The target was the glycine cleavage system transcriptional repressor from Thalassotalea.

Target sequence: MRHVVISFLGEDRPGLVEKLAAIVKHHGGNWQTSSMRHLSGFFAGILEVMVAEQNAEALVNDLQGFDMLDMNIQLSKPSNYDDRTISIDITANDRPGIIGDISAVIHKAKGNLVKLVSSQGNAPHFGQPIFKASAIVAVTTDQQIEQLVDALEGIEDDLIVDLNI

Starting minibinder sequence: SAEARRYARIQELLKQQKRVIMELPLKYRQKLMRIHKEQFYLPPGRDEEMRRLLREIRKAVDEVPDTPENREIKRRLREIIRKIEGLV

The two are predicted to dock like this:
Amino acid sequence: MRHVVISFLGEDRPGLVEKLAAIVKHHGGNWQTSSMRHLSGFFAGILEVMVAEQNAEALVNDLQGFDMLDMNIQLSKPSNYDDRTISIDITANDRPGIIGDISAVIHKAKGNLVKLVSSQGNAPHFGQPIFKASAIVAVTTDQQIEQLVDALEGIEDDLIVDLNI
Amino acid sequence: SAEARRYARIQELLKQQKRVIMELPLKYRQKLMRIHKEQFYLPPGRDEEMRRLLREIRKAVDEVPDTPENREIKRRLREIIRKIEGLV
Repeated sequence: MRHVVISFLGEDRPGLVEKLAAIVKHHGGNWQTSSMRHLSGFFAGILEVMVAEQNAEALVNDLQGFDMLDMNIQLSKPSNYDDRTISIDITANDRPGIIGDISAVIHKAKGNLVKLVSSQGNAPHFGQPIFKASAIVAVTTDQQIEQLVDALEGIEDDLIVDLNI
Repeated sequence: SAEARRYARIQELLKQQKRVIMELPLKYRQKLMRIHKEQFYLPPGRDEEMRRLLREIRKAVDEVPDTPENREIKRRLREIIRKIEGLV
């Protein structure tokens, strides 16, 4: 079995996911992890497909021929991710550089960022939009977790960390 | 306006509240920080909701064990809470 890892971007059109899924099904591929959404008139995302070894190259060729989306495709072997993880929710006033500051703190604490979902909310806080993020971070020790939370909370007074252990 | 100044004063007290919560060991912070988040991001003019959240955070402070280190931190938190209560 092989994994086909795909990133894509194209103009948003009806039936994109249906057509993509039909290509995957045609080669006996099994749709695994995915994340995709509409963004400013475009449709973009990532997809992992598990497929039999003998079908992998044909699937990749058909995906590369799918002209409605710009695709980047990597062929890999299945792997298990066994690291301990924690879930962190972050709320702050939105500003330039907030993502950079968060990621730098995670890196300095030797955490490995596994997943990040972020959004800008409506401006219910006086005069400013709210930044929200959900992160999954691979960590090894309880001391590392405490150091990470302390450092994140220290970025700004208005940055609030909600740790889900 | 007077309402805007009151809201700004509450926000400054909440910033102090966060800094004091951060002096607690991590295991005692989570409940306090979740309530604090609701207080900090509450829109202006929601006094009834703020009064409810003040009752909740006061109760959560009381649930923190009275170790010698925590006792002073809890006193400082109650003082900030009382100041916010006087504004809503």

All structures and binding outcomes described here were computed, not measured.

In the first step, tryptophan in place of the binder's Tyr41 was expected to leave binding about as it was. From helix 2, the tyrosine had packed against target Thr91, Ala92, His125, Ile130 and Ile160 and hydrogen-bonded to the backbone of Asn93 and Asp158. Tryptophan extended the packing to Asn93 and traded those bonds for one to Thr91. Elsewhere, binder Pro43 met target Pro124, while binder Met33 left Ile160. Gains and losses may have cancelled. The starting design remained the template, the best design so far and the basis for the next mutation.

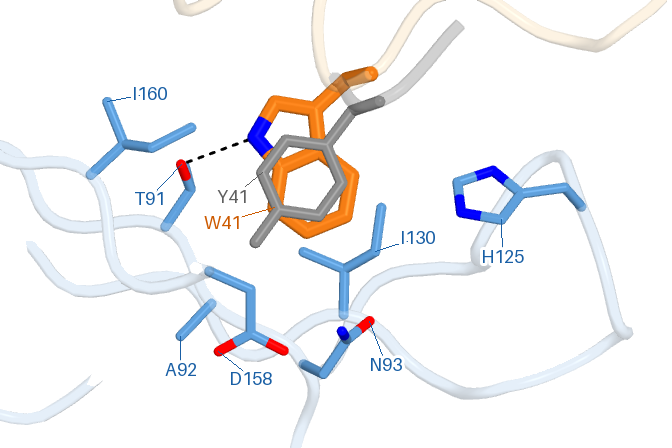
Tryptophan (orange) in place of binder Tyr41 (gray), with target residues including Thr91, Asn93 and Ile160 in blue. Here and below, any dashes link polar atoms that lie close in one sampled model; the description keeps to bonds found in a majority of the models.

Arginine in place of Met22, on helix 1, presumably made the binder superior to the template. Methionine had rested against the target's Asp150 and Glu153 without offering a complementary charge. Arginine formed a salt bridge with Glu153 and a hydrogen bond to the backbone of Asp150. Glu153 also gained a bridge to binder Arg29 and lost one to binder Lys18. A positive side chain apparently suited this acidic helix, and the mutation was kept.

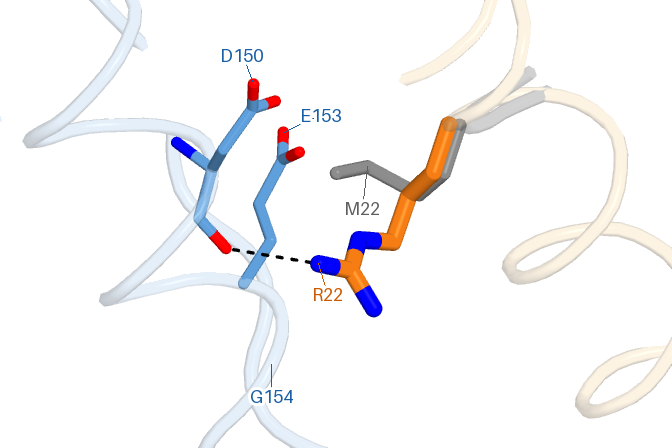
Arginine in place of binder Met22, beside target Asp150, Glu153 and Gly154.

Putting lysine in place of the template's Arg82 left its modelled grip essentially unchanged. Neither side chain made a lasting contact with the target from this site on helix 4, and the exchange preserved the charge. Arg82 stayed.

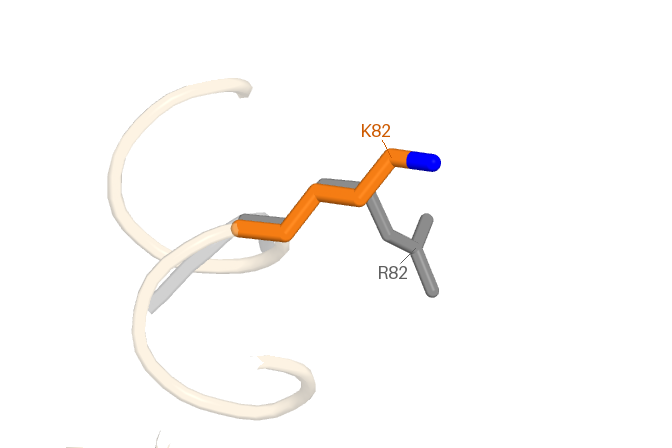
Lysine in place of binder Arg82, with no target residue near enough to show.

With phenylalanine in place of the binder's Arg22, predicted affinity fell sharply. The model could no longer position the binder reliably, so there were no new contacts to interpret. An aromatic ring could supply neither the salt bridge to target Glu153 nor the hydrogen bond to Asp150, and its rigid bulk probably fitted poorly among those acids. The template kept arginine.

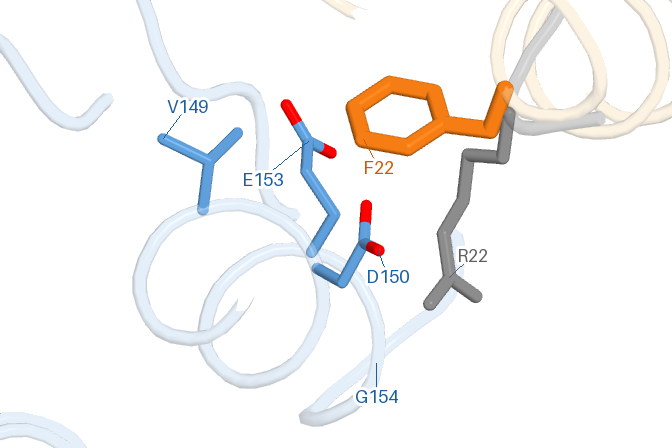
Phenylalanine in place of binder Arg22, near target Val149, Asp150, Glu153 and Gly154.

Tryptophan in place of Tyr41, now with tyrosine in place of Asn70, left the design a stronger predicted binder. Tryptophan again exchanged the bonds to the target backbone for one to Thr91 and added packing against Asn93. Binder position 70, on helix 4, had no persistent target contact before or after. Tryptophan alone had been neutral, though before Arg22 arrived, and Tyr70 was never tried alone, so neither could take the credit. Both entered the template.

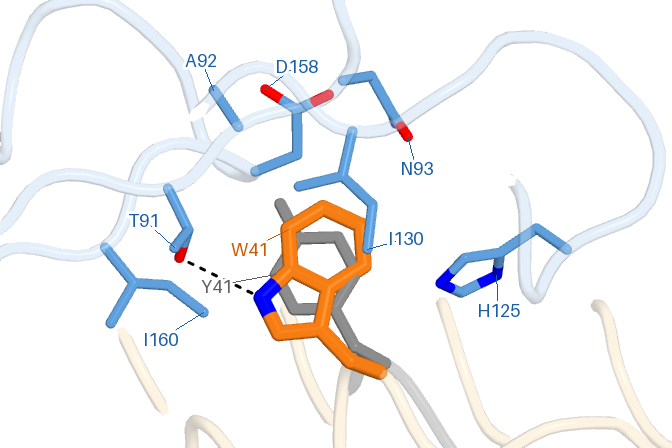
Tryptophan in place of binder Tyr41, among target residues including Thr91, Ala92, Asn93 and Ile130.

For arginine in place of the binder's Phe40, the computed verdict was a severely impaired binder. The ring on helix 2 had lain against target Asp158 and Ile160, whereas the variant had no dependable bound arrangement. Although a nearby aspartate might seem to invite arginine, hydrophobic cover for Ile160 probably mattered more. Phe40 was retained.

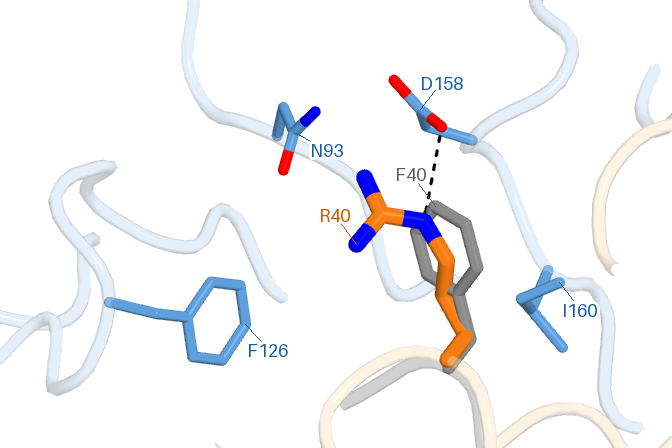
Arginine in place of binder Phe40, with target Asn93, Phe126, Asp158 and Ile160.

In the next step, methionine in place of the binder's Ile21 was expected to improve binding. Neither residue steadily touched the target, so the contacts did not explain the gain. An indirect effect on helix 1, which carries the adjacent Arg22, was only a possibility. Met21 was carried forward.

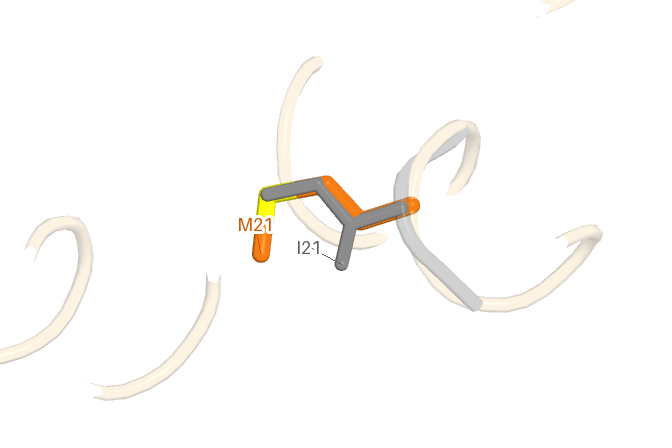
Methionine in place of binder Ile21, with no target residue within drawing range.

Phenylalanine in place of both Tyr7 and Leu26 presumably made the binder inferior to the template. On helix 1, Phe7 still packed against target His125 and Phe126 but lacked the hydroxyl for the hydrogen bond to His125. On helix 2, Phe26 still touched target Glu146, Val149 and Leu163, but the bond from its backbone to Glu146 disappeared. Either loss could have been responsible, and neither mutation was kept.

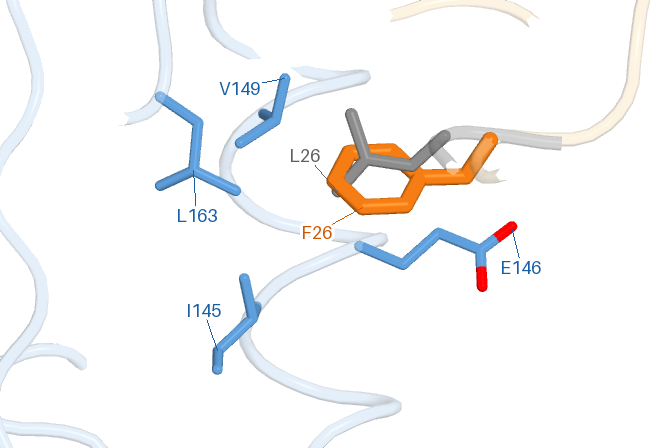
Phenylalanine in place of binder Leu26, beside target Ile145, Glu146, Val149 and Leu163.

Grafting valine onto the template in place of Arg29 greatly loosened its predicted grip. Arginine had reached from helix 2 to form salt bridges with target Asp150 and Glu153, the same acids that binder Arg22 engaged. No trustworthy complex emerged with valine, plausibly because a short, uncharged side chain could replace neither bridge. The mutation was dropped.

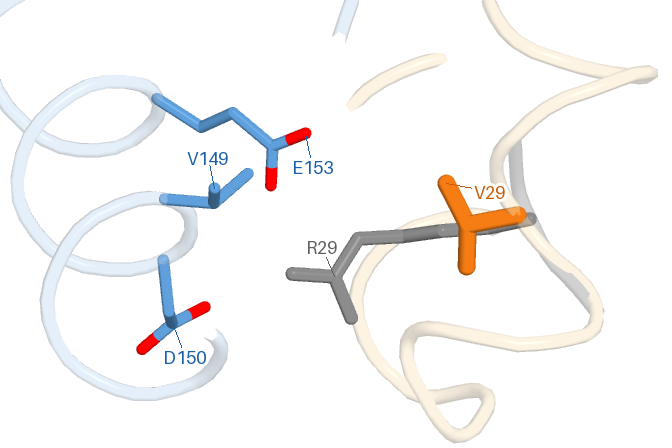
Valine in place of binder Arg29, overlaid on the earlier design's pose, with target Val149, Asp150 and Glu153.

With serine in place of Lys15 and glutamine in place of Arg22, both on helix 1, the binder's computed affinity fell. Serine maintained the contact with target Asp157. Glutamine still lay against target Glu153 but gave up the salt bridges to Asp150 and Glu153 and the hydrogen bond to the Asp150 backbone. The contacts pointed toward position 22, although both mutations removed positive charge and their effects were not separated. The template was unchanged.

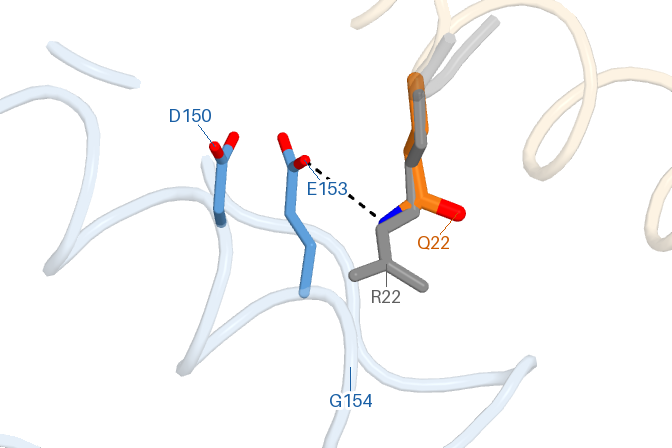
Glutamine in place of binder Arg22, with target Asp150, Glu153 and Gly154.

Glutamate in place of Arg22 left the design a weaker binder in the model. Arginine's bridges and hydrogen bond vanished, and a negative charge now sat close to target Glu153, where repulsion was likely. Binder Lys18 also shifted its packing from Glu153 to target Ile160 and lost its bond to the Asp157 backbone. Phenylalanine had caused a larger drop in an earlier template, suggesting that shape mattered here as well as charge. Arg22 stayed.

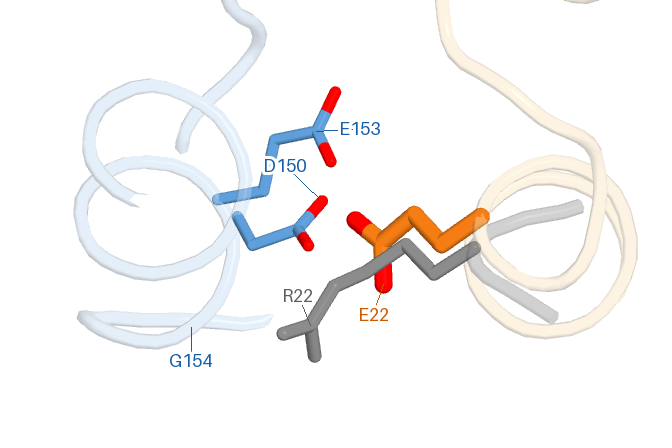
Glutamate in place of binder Arg22, next to target Asp150, Glu153 and Gly154.

For leucine in place of Gln11 together with isoleucine in place of Arg29, the predicted verdict was a much poorer binder. The variant could not be docked with confidence. Gln11, on helix 1, had only grazed target His125, whereas Arg29 had bridged to target Asp150 and Glu153. Given the valine result, losing arginine was probably enough to explain the drop, and leucine's effect remained unknown. Both were discarded.

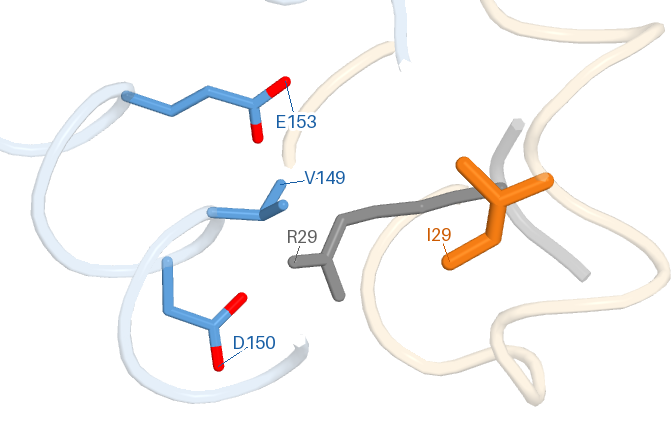
Isoleucine in place of binder Arg29, near target Val149, Asp150 and Glu153.

Serine in place of the binder's Met33 was expected to weaken binding substantially. Methionine had packed from helix 2 against target Ile160, while the small, polar serine merely brushed Glu153, Ile160 and Val161. Binder Arg22 also lost its salt bridges, suggesting that this hydrophobic contact helped hold the charged groups in register. The template kept Met33.

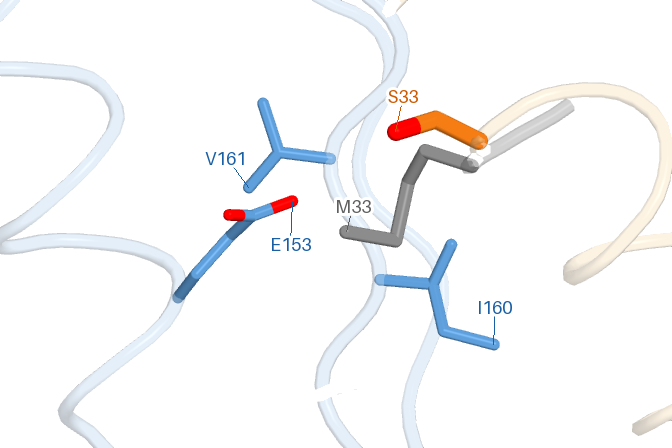
Serine in place of binder Met33, with target Glu153, Ile160 and Val161.

Glutamine in place of Trp41 made the binder inferior to the template in predicted binding. It still touched target Thr91 and found a hydrogen bond to Lys132, but lost the bond to Thr91 and the packing against Ala92, Asn93, His125, Ile130 and Ile160. New contacts from binder Phe40 to target Thr91 and Ala92, and from binder Lys15 to target Asp158, apparently could not replace the broad indole surface. Trp41 remained.

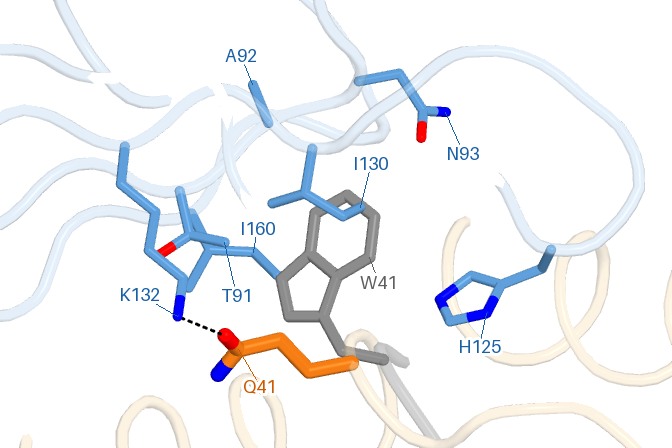
Glutamine in place of binder Trp41, among target residues including Thr91, Ile130, Lys132 and Ile160.

Putting tyrosine in place of the template's Lys37 loosened its modelled grip considerably. From helix 2, tyrosine preserved the packing against target Ile160 and added Thr91. Binder Gln30 gained contact with target Leu163, while binder Tyr7 stopped packing against target His125. These modest changes did not explain so large a drop, though removing a positive charge near target Asp162 may have contributed. The mutation was not kept.

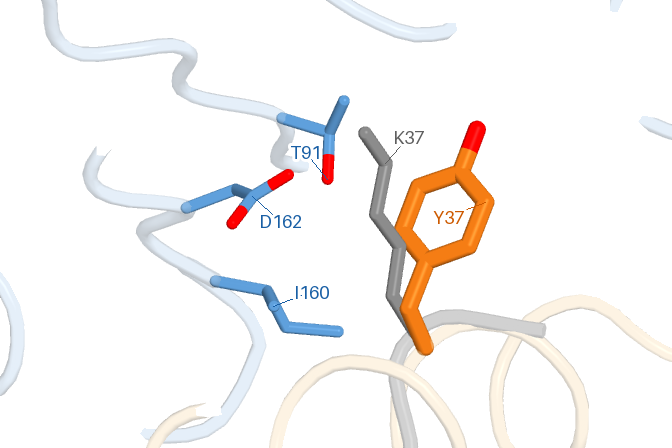
Tyrosine in place of binder Lys37, beside target Thr91, Ile160 and Asp162.

The best design overall carried Met21, Arg22, Trp41 and Tyr70. It was predicted to bind far better than the starting design, with a confidently modelled interface.

Final sequence: SAEARRYARIQELLKQQKRVMRELPLKYRQKLMRIHKEQFWLPPGRDEEMRRLLREIRKAVDEVPDTPEYREIKRRLREIIRKIEGLV

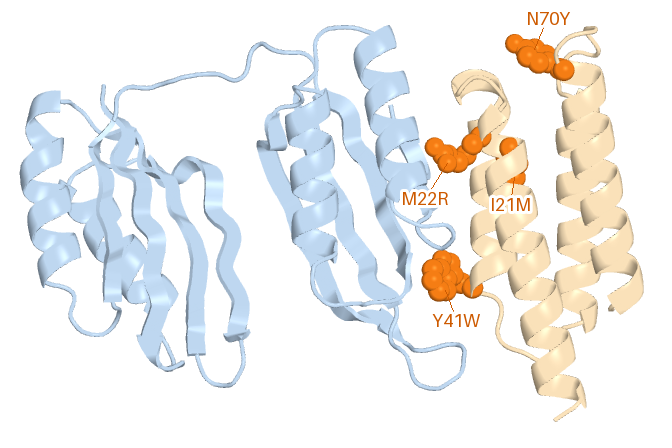
The final complex, with the target pale blue, the binder pale orange and the side chains that differ from the start as orange spheres.

The predictions favored a binder that met the target's acids with long, positive side chains. Binder Arg22 and Arg29 paired with target Asp150 and Glu153, and every variant that gave up either fared worse. Binder Arg19 and Arg34 bridged to target Asp157 and Asp162, respectively, and binder Lys18 bonded to the target backbone, though these positions were never varied.

The models also favored enclosing target Ile160 with the binder's helix 2: hydrophobic Met33, aromatic Phe40 and a large aromatic at position 41, alongside His36 and Lys37. Binder Tyr7 and Leu26 were preferred to a pair of phenylalanines, while Met21 and Tyr70 were retained without any steady target contact. The predictions argued against an acid or phenylalanine at binder position 22, branched hydrophobic residues at 29, serine at 33, tyrosine at 37, arginine at 40 and glutamine at 41.